Substitutions in a Nanobody Directed at a Bacteroidales Phage Tail Protein

The binder covers a patch of helix, strand and loop on a phage tail protein from Bacteroidales, where aromatic side chains lie among charged and polar ones. All structures and binding effects described here are computed, not measured.

Target sequence: MAKIICNSIEFAFLSEIRLQVLDNVILKTGYDWKKLNVKEKPVYRSEINQADAGPVAEVSVTAVTDSDPDAILKQFSSFPIVLRMKTDKATFYVGSQEYPVITEISDDKIFDNYSFKCKSSV

Starting nanobody sequence: QVQLQESGGGSVQAGGSLKLSCAASGRTSGRIAYGWFRQAPGQDREFVATISWKGYTLYADSVKGRFTISRDNAKNTGYLQMNSLKPEDTAVYYCAAFVYERRGGYKRETYWGQGTQVTVSS

The predicted pose of the binder on its target:
Amino acid sequence: MAKIICNSIEFAFLSEIRLQVLDNVILKTGYDWKKLNVKEKPVYRSEINQADAGPVAEVSVTAVTDSDPDAILKQFSSFPIVLRMKTDKATFYVGSQEYPVITEISDDKIFDNYSFKCKSSV
Amino acid sequence: QVQLQESGGGSVQAGGSLKLSCAASGRTSGRIAYGWFRQAPGQDREFVATISWKGYTLYADSVKGRFTISRDNAKNTGYLQMNSLKPEDTAVYYCAAFVYERRGGYKRETYWGQGTQVTVSS
């Protein structure tokens, strides 16, 4: 199980992606990464599990924002996304066309608690 | 509960235009995202376009530039303007409404219309 505490988290919808290669994600012209304004550092976790087709990593990312009833991921939570995460040392991406990120949000009227989940090749 | 009434389907020659409407009624919170999906015989239902209550839009690549999704908040109605229609656009078109509920935490409900046939002849 790996755990990474990140400085920032951004997202893009799969439909906004032009190309994903060499651990990089390039958006279509006219689209930008959308930032979550987090109250605390977002946390990336991964765990390798055995599956029928061989081992896969199961990834979860958590983030907390102020509650926003108009948050874009509340409006489109069933649409698959990719995350861009940054640490002091690196930028990395979560999710892909093959393994898109699925979003769940728990809104307690004070905070939005985001849970992002996907699988990843090992 | 939300009920959706679709209209505007029909038959048209290739190159023609149609405008679909999706009127939402019943219990609505005012935070409705409208989506259009389509299903040709023997195919899975595919995403066409969506518009959020803040006006954010997403389009499938196959329709971008030809279809325009819009909404009229006063009428609780979503619209899909379909231009430059091709025989490949022939399908049953389904309206979806994604309704955001804040009470007791975040809950997003998805409602479907009964579908309207669009037929594009060469």

Residues are numbered sequentially along each chain, not by an antibody convention. Each design is made from, and compared with, the best so far, called the incumbent.

Design 1. Tyr100Arg replaces a CDR3 tyrosine that lies against target Lys74 and hydrogen-bonds to target Asp107. Under this substitution, the interface is predicted to become far weaker. No reliable binding arrangement emerges. Arginine probably suffers from losing the flat ring and bringing a positive charge near Lys74.

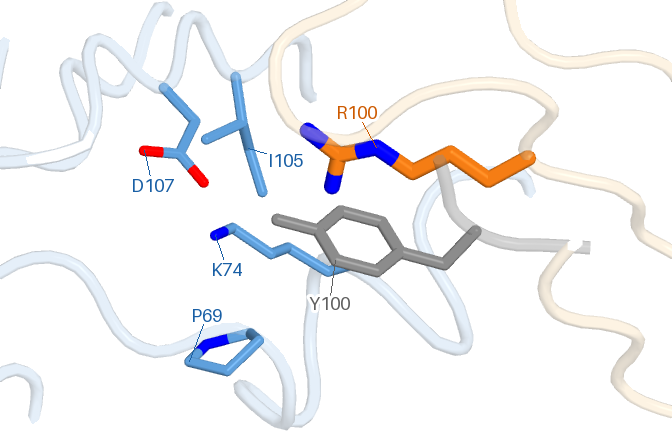
Binder Tyr100Arg near target Lys74, Ile105 and Asp107, with the old side chain gray, the new one orange and target residues blue. These views use one predicted model apiece and draw its polar contacts as dashes; the text follows the consensus of the predictions, so the two can differ.

Design 2. Tyr100Gly, Arg103Lys and Tyr106Gln all alter CDR3. Both tyrosines touch target Lys74 and Asp107, Tyr106 also hydrogen-bonds to target Ser77, and Arg103 has no steady partner. Following these substitutions, the target is expected to be bound far worse than by the incumbent. The binder cannot be placed with confidence. Removing two rings may strip too much packing, though the three effects cannot be separated.

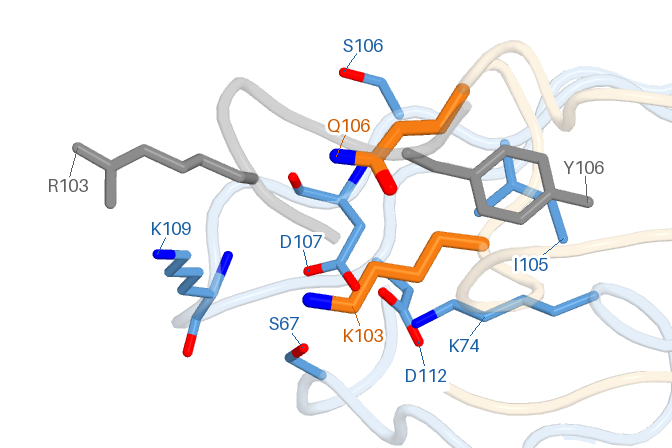
Tyr106Gln and Arg103Lys, overlaid on the earlier pose, near target Lys74, Asp107 and Lys109.

Design 3. Leu58Phe, Tyr100Trp and Arg102Gly are combined. In CDR2, Leu58 nestles against target Phe13, Glu16, Phe76 and Phe79. Tyr100 meets target Lys74 and Asp107, while Arg102 forms a salt bridge with Asp107 and a hydrogen bond with target Ser67. This form of the binder is predicted to grip far less tightly. Its position is unresolved, and either crowding by larger rings or the missing salt bridge could be responsible.

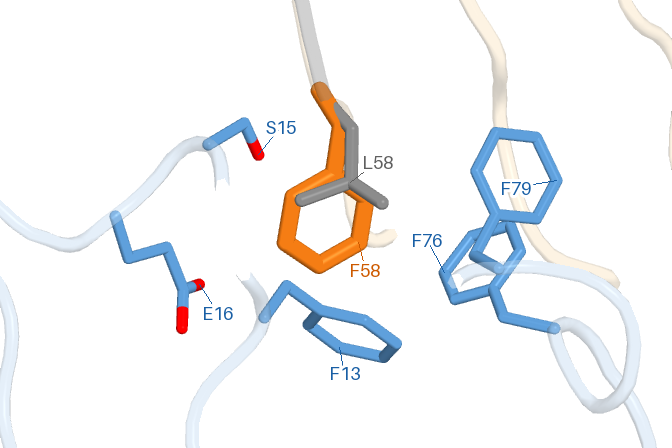
Leu58Phe, overlaid on the earlier pose, among target Phe13, Glu16, Phe76 and Phe79.

Design 4. Trp53Phe changes a CDR2 residue that hydrogen-bonds to target Asp70 and rests on Gln75, and Tyr106Leu removes the ring beside target Lys74, Ser77 and Asp107. Together they greatly weaken predicted binding. No dependable complex results. Neither new side chain can form hydrogen bonds, which may contribute.

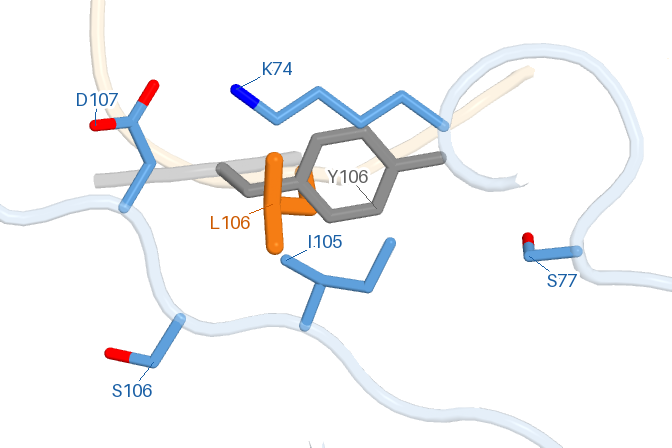
Tyr106Leu near target Lys74, Ser77 and Asp107.

Design 5. Ile32Tyr, Tyr106Ser and Arg108Lys are made together. Ile32, in CDR1, has no steady contact. Tyr106 touches target Lys74, Ser77 and Asp107, and Arg108 hydrogen-bonds to Ser77. Relative to the incumbent, the result is a better predicted binder, and all three substitutions are carried forward.

Tyr32 only grazes target Gln75, Ser106 hydrogen-bonds to the Asp107 backbone, and Lys108 keeps the bond to Ser77. Binder Ala33 now meets target Gln75 and Phe76, and Tyr100 bonds to the backbone of target Ile105. Meanwhile, binder Arg31 leaves target Pro69, and Ser52 loses its bond to Gln75. The interface seems to reseat, with no single substitution clearly responsible.

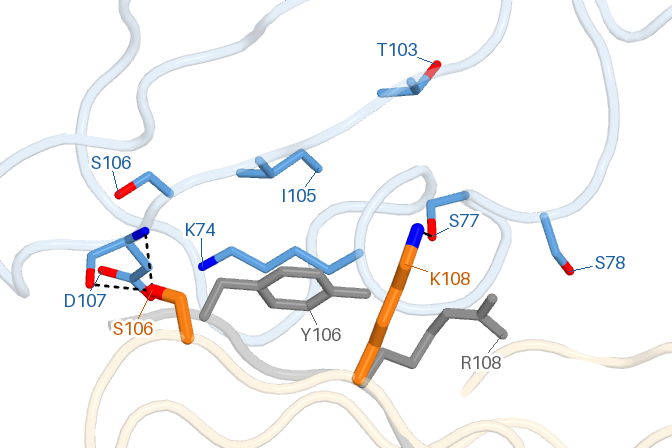
Tyr106Ser and Arg108Lys near target Lys74, Ser77 and Asp107.

Design 6. Ile51Leu alters a CDR2 residue that just brushes target Phe76, and Phe98Gln replaces a CDR3 ring resting on target Phe79. Under this pair, the modelled interface becomes far weaker. The binder finds no convincing position. Exchanging an aromatic contact for a polar amide is the likelier cause, although it is not tested alone.

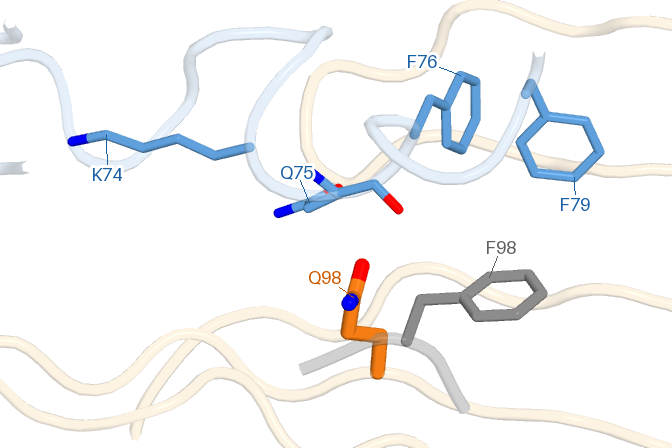
Phe98Gln, overlaid on the earlier pose, near target Phe76 and Phe79.

Design 7. Tyr56Ile, Phe98Tyr and Tyr100Gln change three aromatic residues. In CDR2, Tyr56 lies against target Phe13, Lys34, Ile72 and Phe76, and hydrogen-bonds to Glu16 and Lys34. Phe98 touches target Phe79, and Tyr100 spans target Lys74, Ile105 and Asp107. Following these substitutions, predicted binding is far worse than the incumbent's. The arrangement is uncertain. Isoleucine is unlikely to reproduce tyrosine's mixture of packing and polar bonds, but the other changes may matter as much.

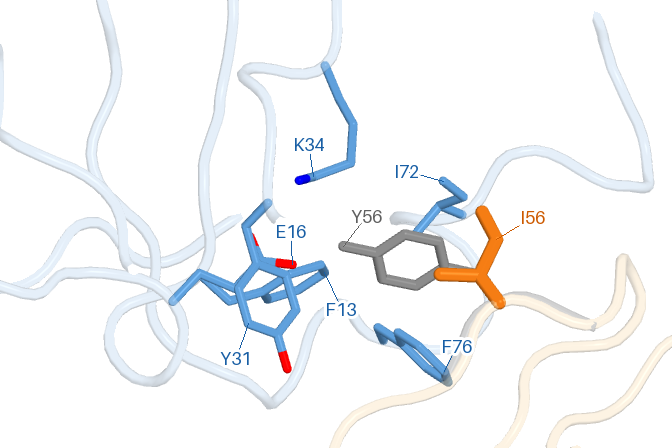
Tyr56Ile, overlaid on the earlier pose, among target Phe13, Glu16, Lys34, Ile72 and Phe76.

Design 8. Arg102Lys conserves the charge of a residue that bonds to target Ser67, pairs with Asp107 and lies along Lys109. The Lys102 form is predicted to grip the target less tightly. Lysine makes only glancing contact with Ser67 and Asp107. Binder Phe98 also loses target Phe79, and Ser106 loses its bond to Asp107. Charge alone appears insufficient, perhaps because arginine's broad guanidinium group can engage two partners at once.

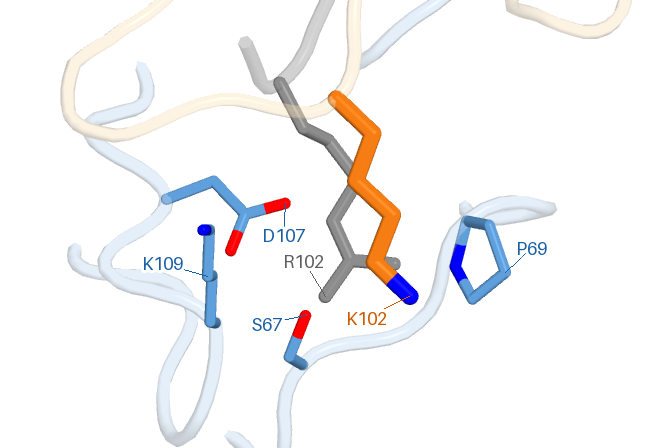
Arg102Lys near target Ser67, Asp107 and Lys109.

Design 9. Arg31Glu reverses the charge of a CDR1 residue that forms a salt bridge with target Asp70. This substitution sharply weakens computed binding. No trustworthy complex is obtained, plausibly because attraction to Asp70 turns into repulsion.

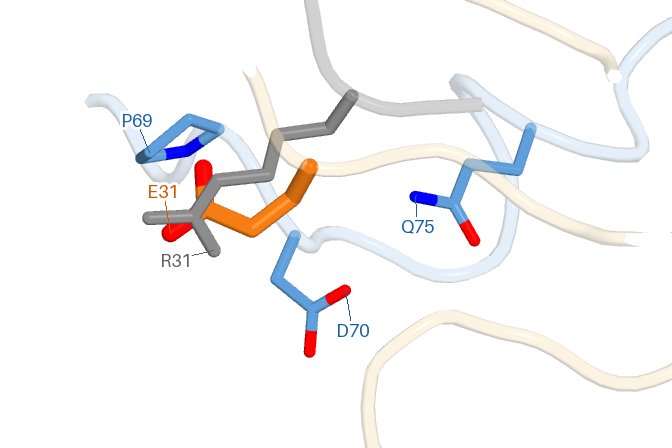
Arg31Glu near target Pro69, Asp70 and Gln75.

Design 10. Ala33Trp enlarges a CDR1 side chain that sits against target Gln75 and Phe76. Relative to the incumbent, it makes a far poorer predicted binder. The model cannot settle on a placement. Space that suits a methyl group probably cannot hold an indole.

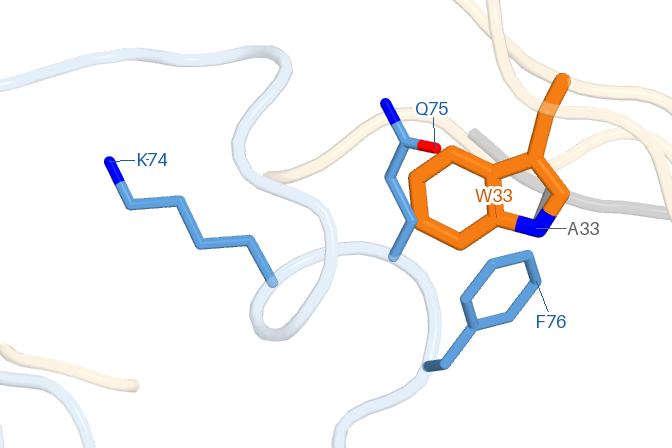
Ala33Trp near target Lys74, Gln75 and Phe76.

Design 11. Trp53Asn and Lys54His alter neighbors in CDR2. The Trp53 backbone hydrogen-bonds to target Gln75, and Lys54 forms a salt bridge with target Asp70. Under these substitutions, the interface is expected to become much weaker. Its geometry is left in doubt. Histidine, mostly uncharged, would be a poor partner for Asp70, and losing tryptophan may also reshape the loop.

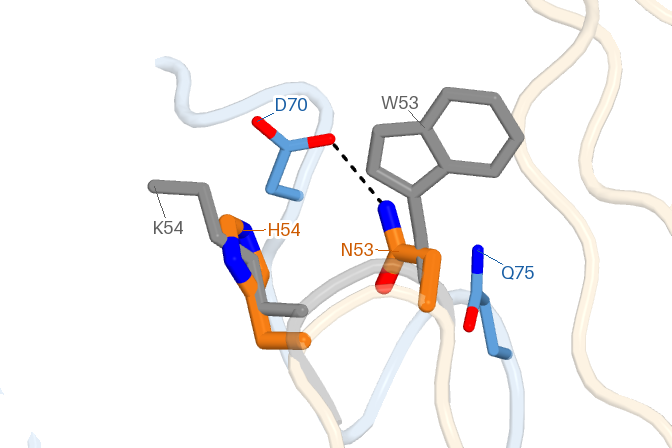
Trp53Asn and Lys54His near target Asp70 and Gln75.

Design 12. Tyr100Ser shortens the side chain that covers target Lys74 and Asp107 and bonds to the Ile105 backbone. Following this substitution, the target is predicted to be bound far worse than by the incumbent. Serine hydrogen-bonds to the Lys74 backbone, but the ring's packing is gone. Binder Arg102 also leaves target Lys109, and Ser106 loses its bond to Asp107. The ring may therefore help to position the rest of CDR3.

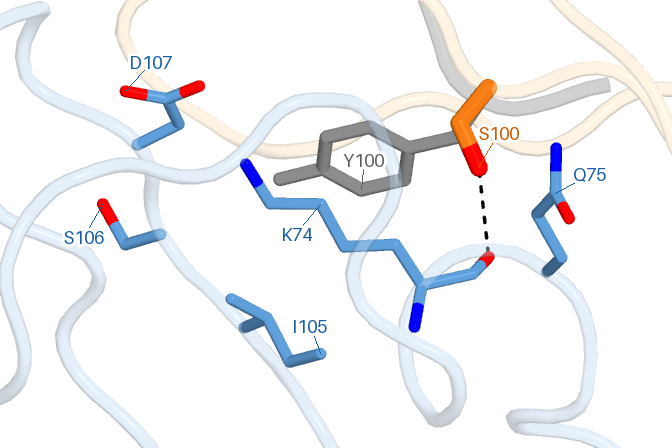
Tyr100Ser near target Lys74, Ile105 and Asp107.

Design 13. Tyr100Phe removes only the hydroxyl from the same residue, the group able to bond to the backbone of target Ile105. The Phe100 form is predicted to grip more tightly and becomes the incumbent. Its ring keeps target Lys74 and Asp107 and now packs against Ile105 as well. The site appears to reward a nonpolar ring more than a hydrogen bond, consistent with the results for arginine and serine.

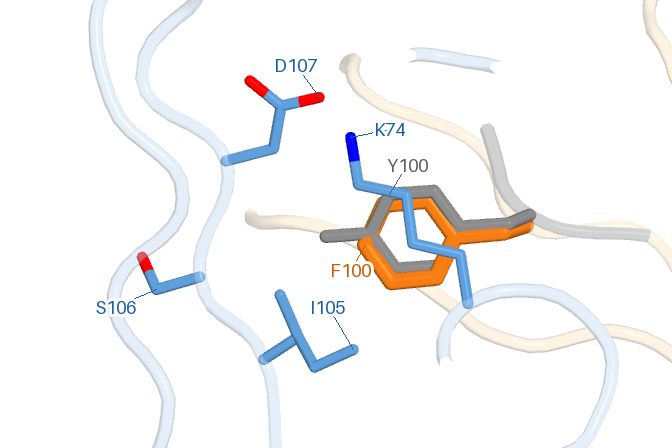
Tyr100Phe near target Lys74, Ile105 and Asp107.

Design 14. Tyr59Trp changes a CDR2 residue that skims target Ser15, and Arg103Asp changes one that now lies near the like charge of target Lys109. The pair strengthens predicted binding, and both are retained. Trp59 still only skims Ser15, whereas Asp103 forms a salt bridge with Lys109. Turning repulsion into attraction is the natural explanation, though a contribution from tryptophan cannot be excluded.

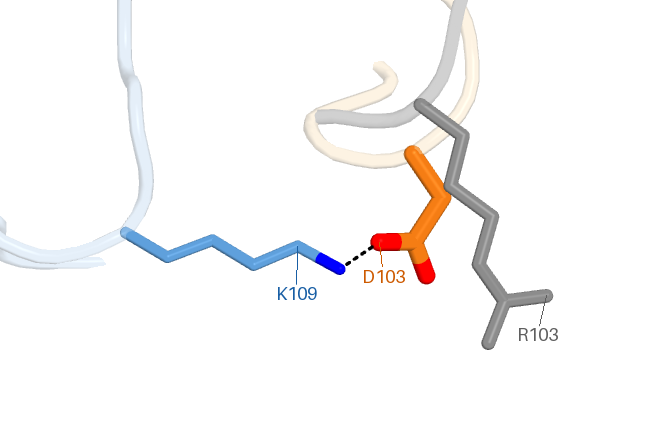
Arg103Asp beside target Lys109.

Design 15. Leu58Lys replaces the leucine among target Phe13, Glu16, Phe76 and Phe79, and Phe100His replaces the ring on target Lys74, Ile105 and Asp107. Relative to the incumbent, this is a far poorer predicted binder. No credible arrangement is found. Both substitutions put polar groups where nonpolar ones were packed, and either could be costly.

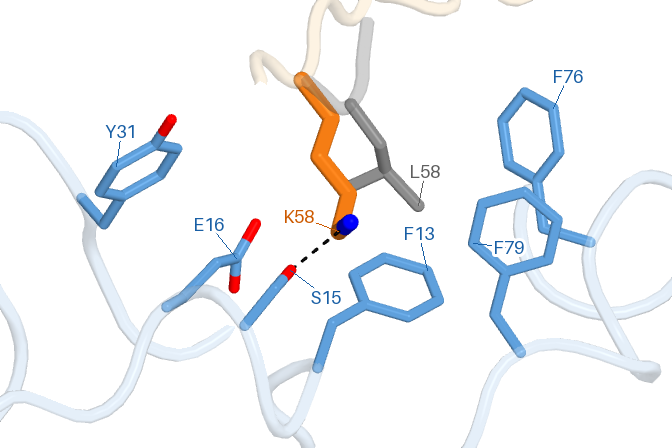
Leu58Lys near target Phe13, Glu16, Phe76 and Phe79.

The best overall is design 14, which carries Ile32Tyr, Tyr59Trp, Tyr100Phe, Arg103Asp, Tyr106Ser and Arg108Lys. It is predicted to bind far better than the starting nanobody, with a confidently modelled interface.

Final nanobody sequence: QVQLQESGGGSVQAGGSLKLSCAASGRTSGRYAYGWFRQAPGQDREFVATISWKGYTLWADSVKGRFTISRDNAKNTGYLQMNSLKPEDTAVYYCAAFVFERDGGSKKETYWGQGTQVTVSS

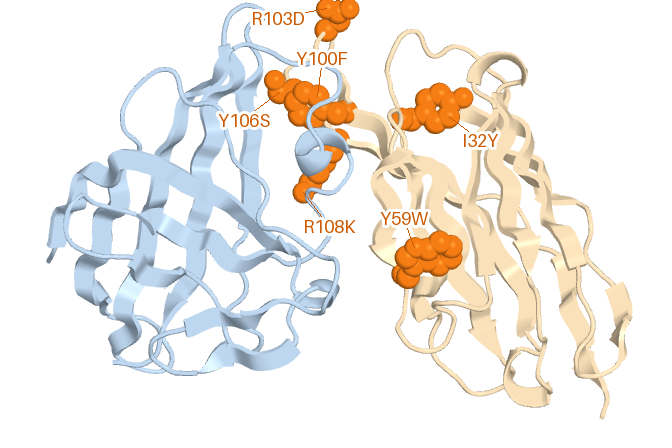
The final complex, with the target pale blue, the binder pale orange and side chains that differ from the start as orange spheres.

The predictions favor a binder that covers target Phe13, Phe76 and Phe79 with largely nonpolar side chains. Binder Phe47, Thr50, Tyr56, Leu58 and Phe98 do this, although none is tested alone. Position 33 appears to need a small residue, and position 100 does best with phenylalanine across target Lys74, Ile105 and Asp107.

Around this core, the predictions favor complementary charges: binder Arg31 and Lys54 at target Asp70, Arg102 at target Asp107, and Asp103 at target Lys109. Binder Ser106 and Lys108 add hydrogen bonds to target Asp107 and Ser77, while framework Asp61 and Lys64 reach target Lys28 and Tyr31. The changes most clearly to avoid are an acid at binder position 31, bulk at 33, a small or positively charged residue at 100, and lysine in place of arginine at 102.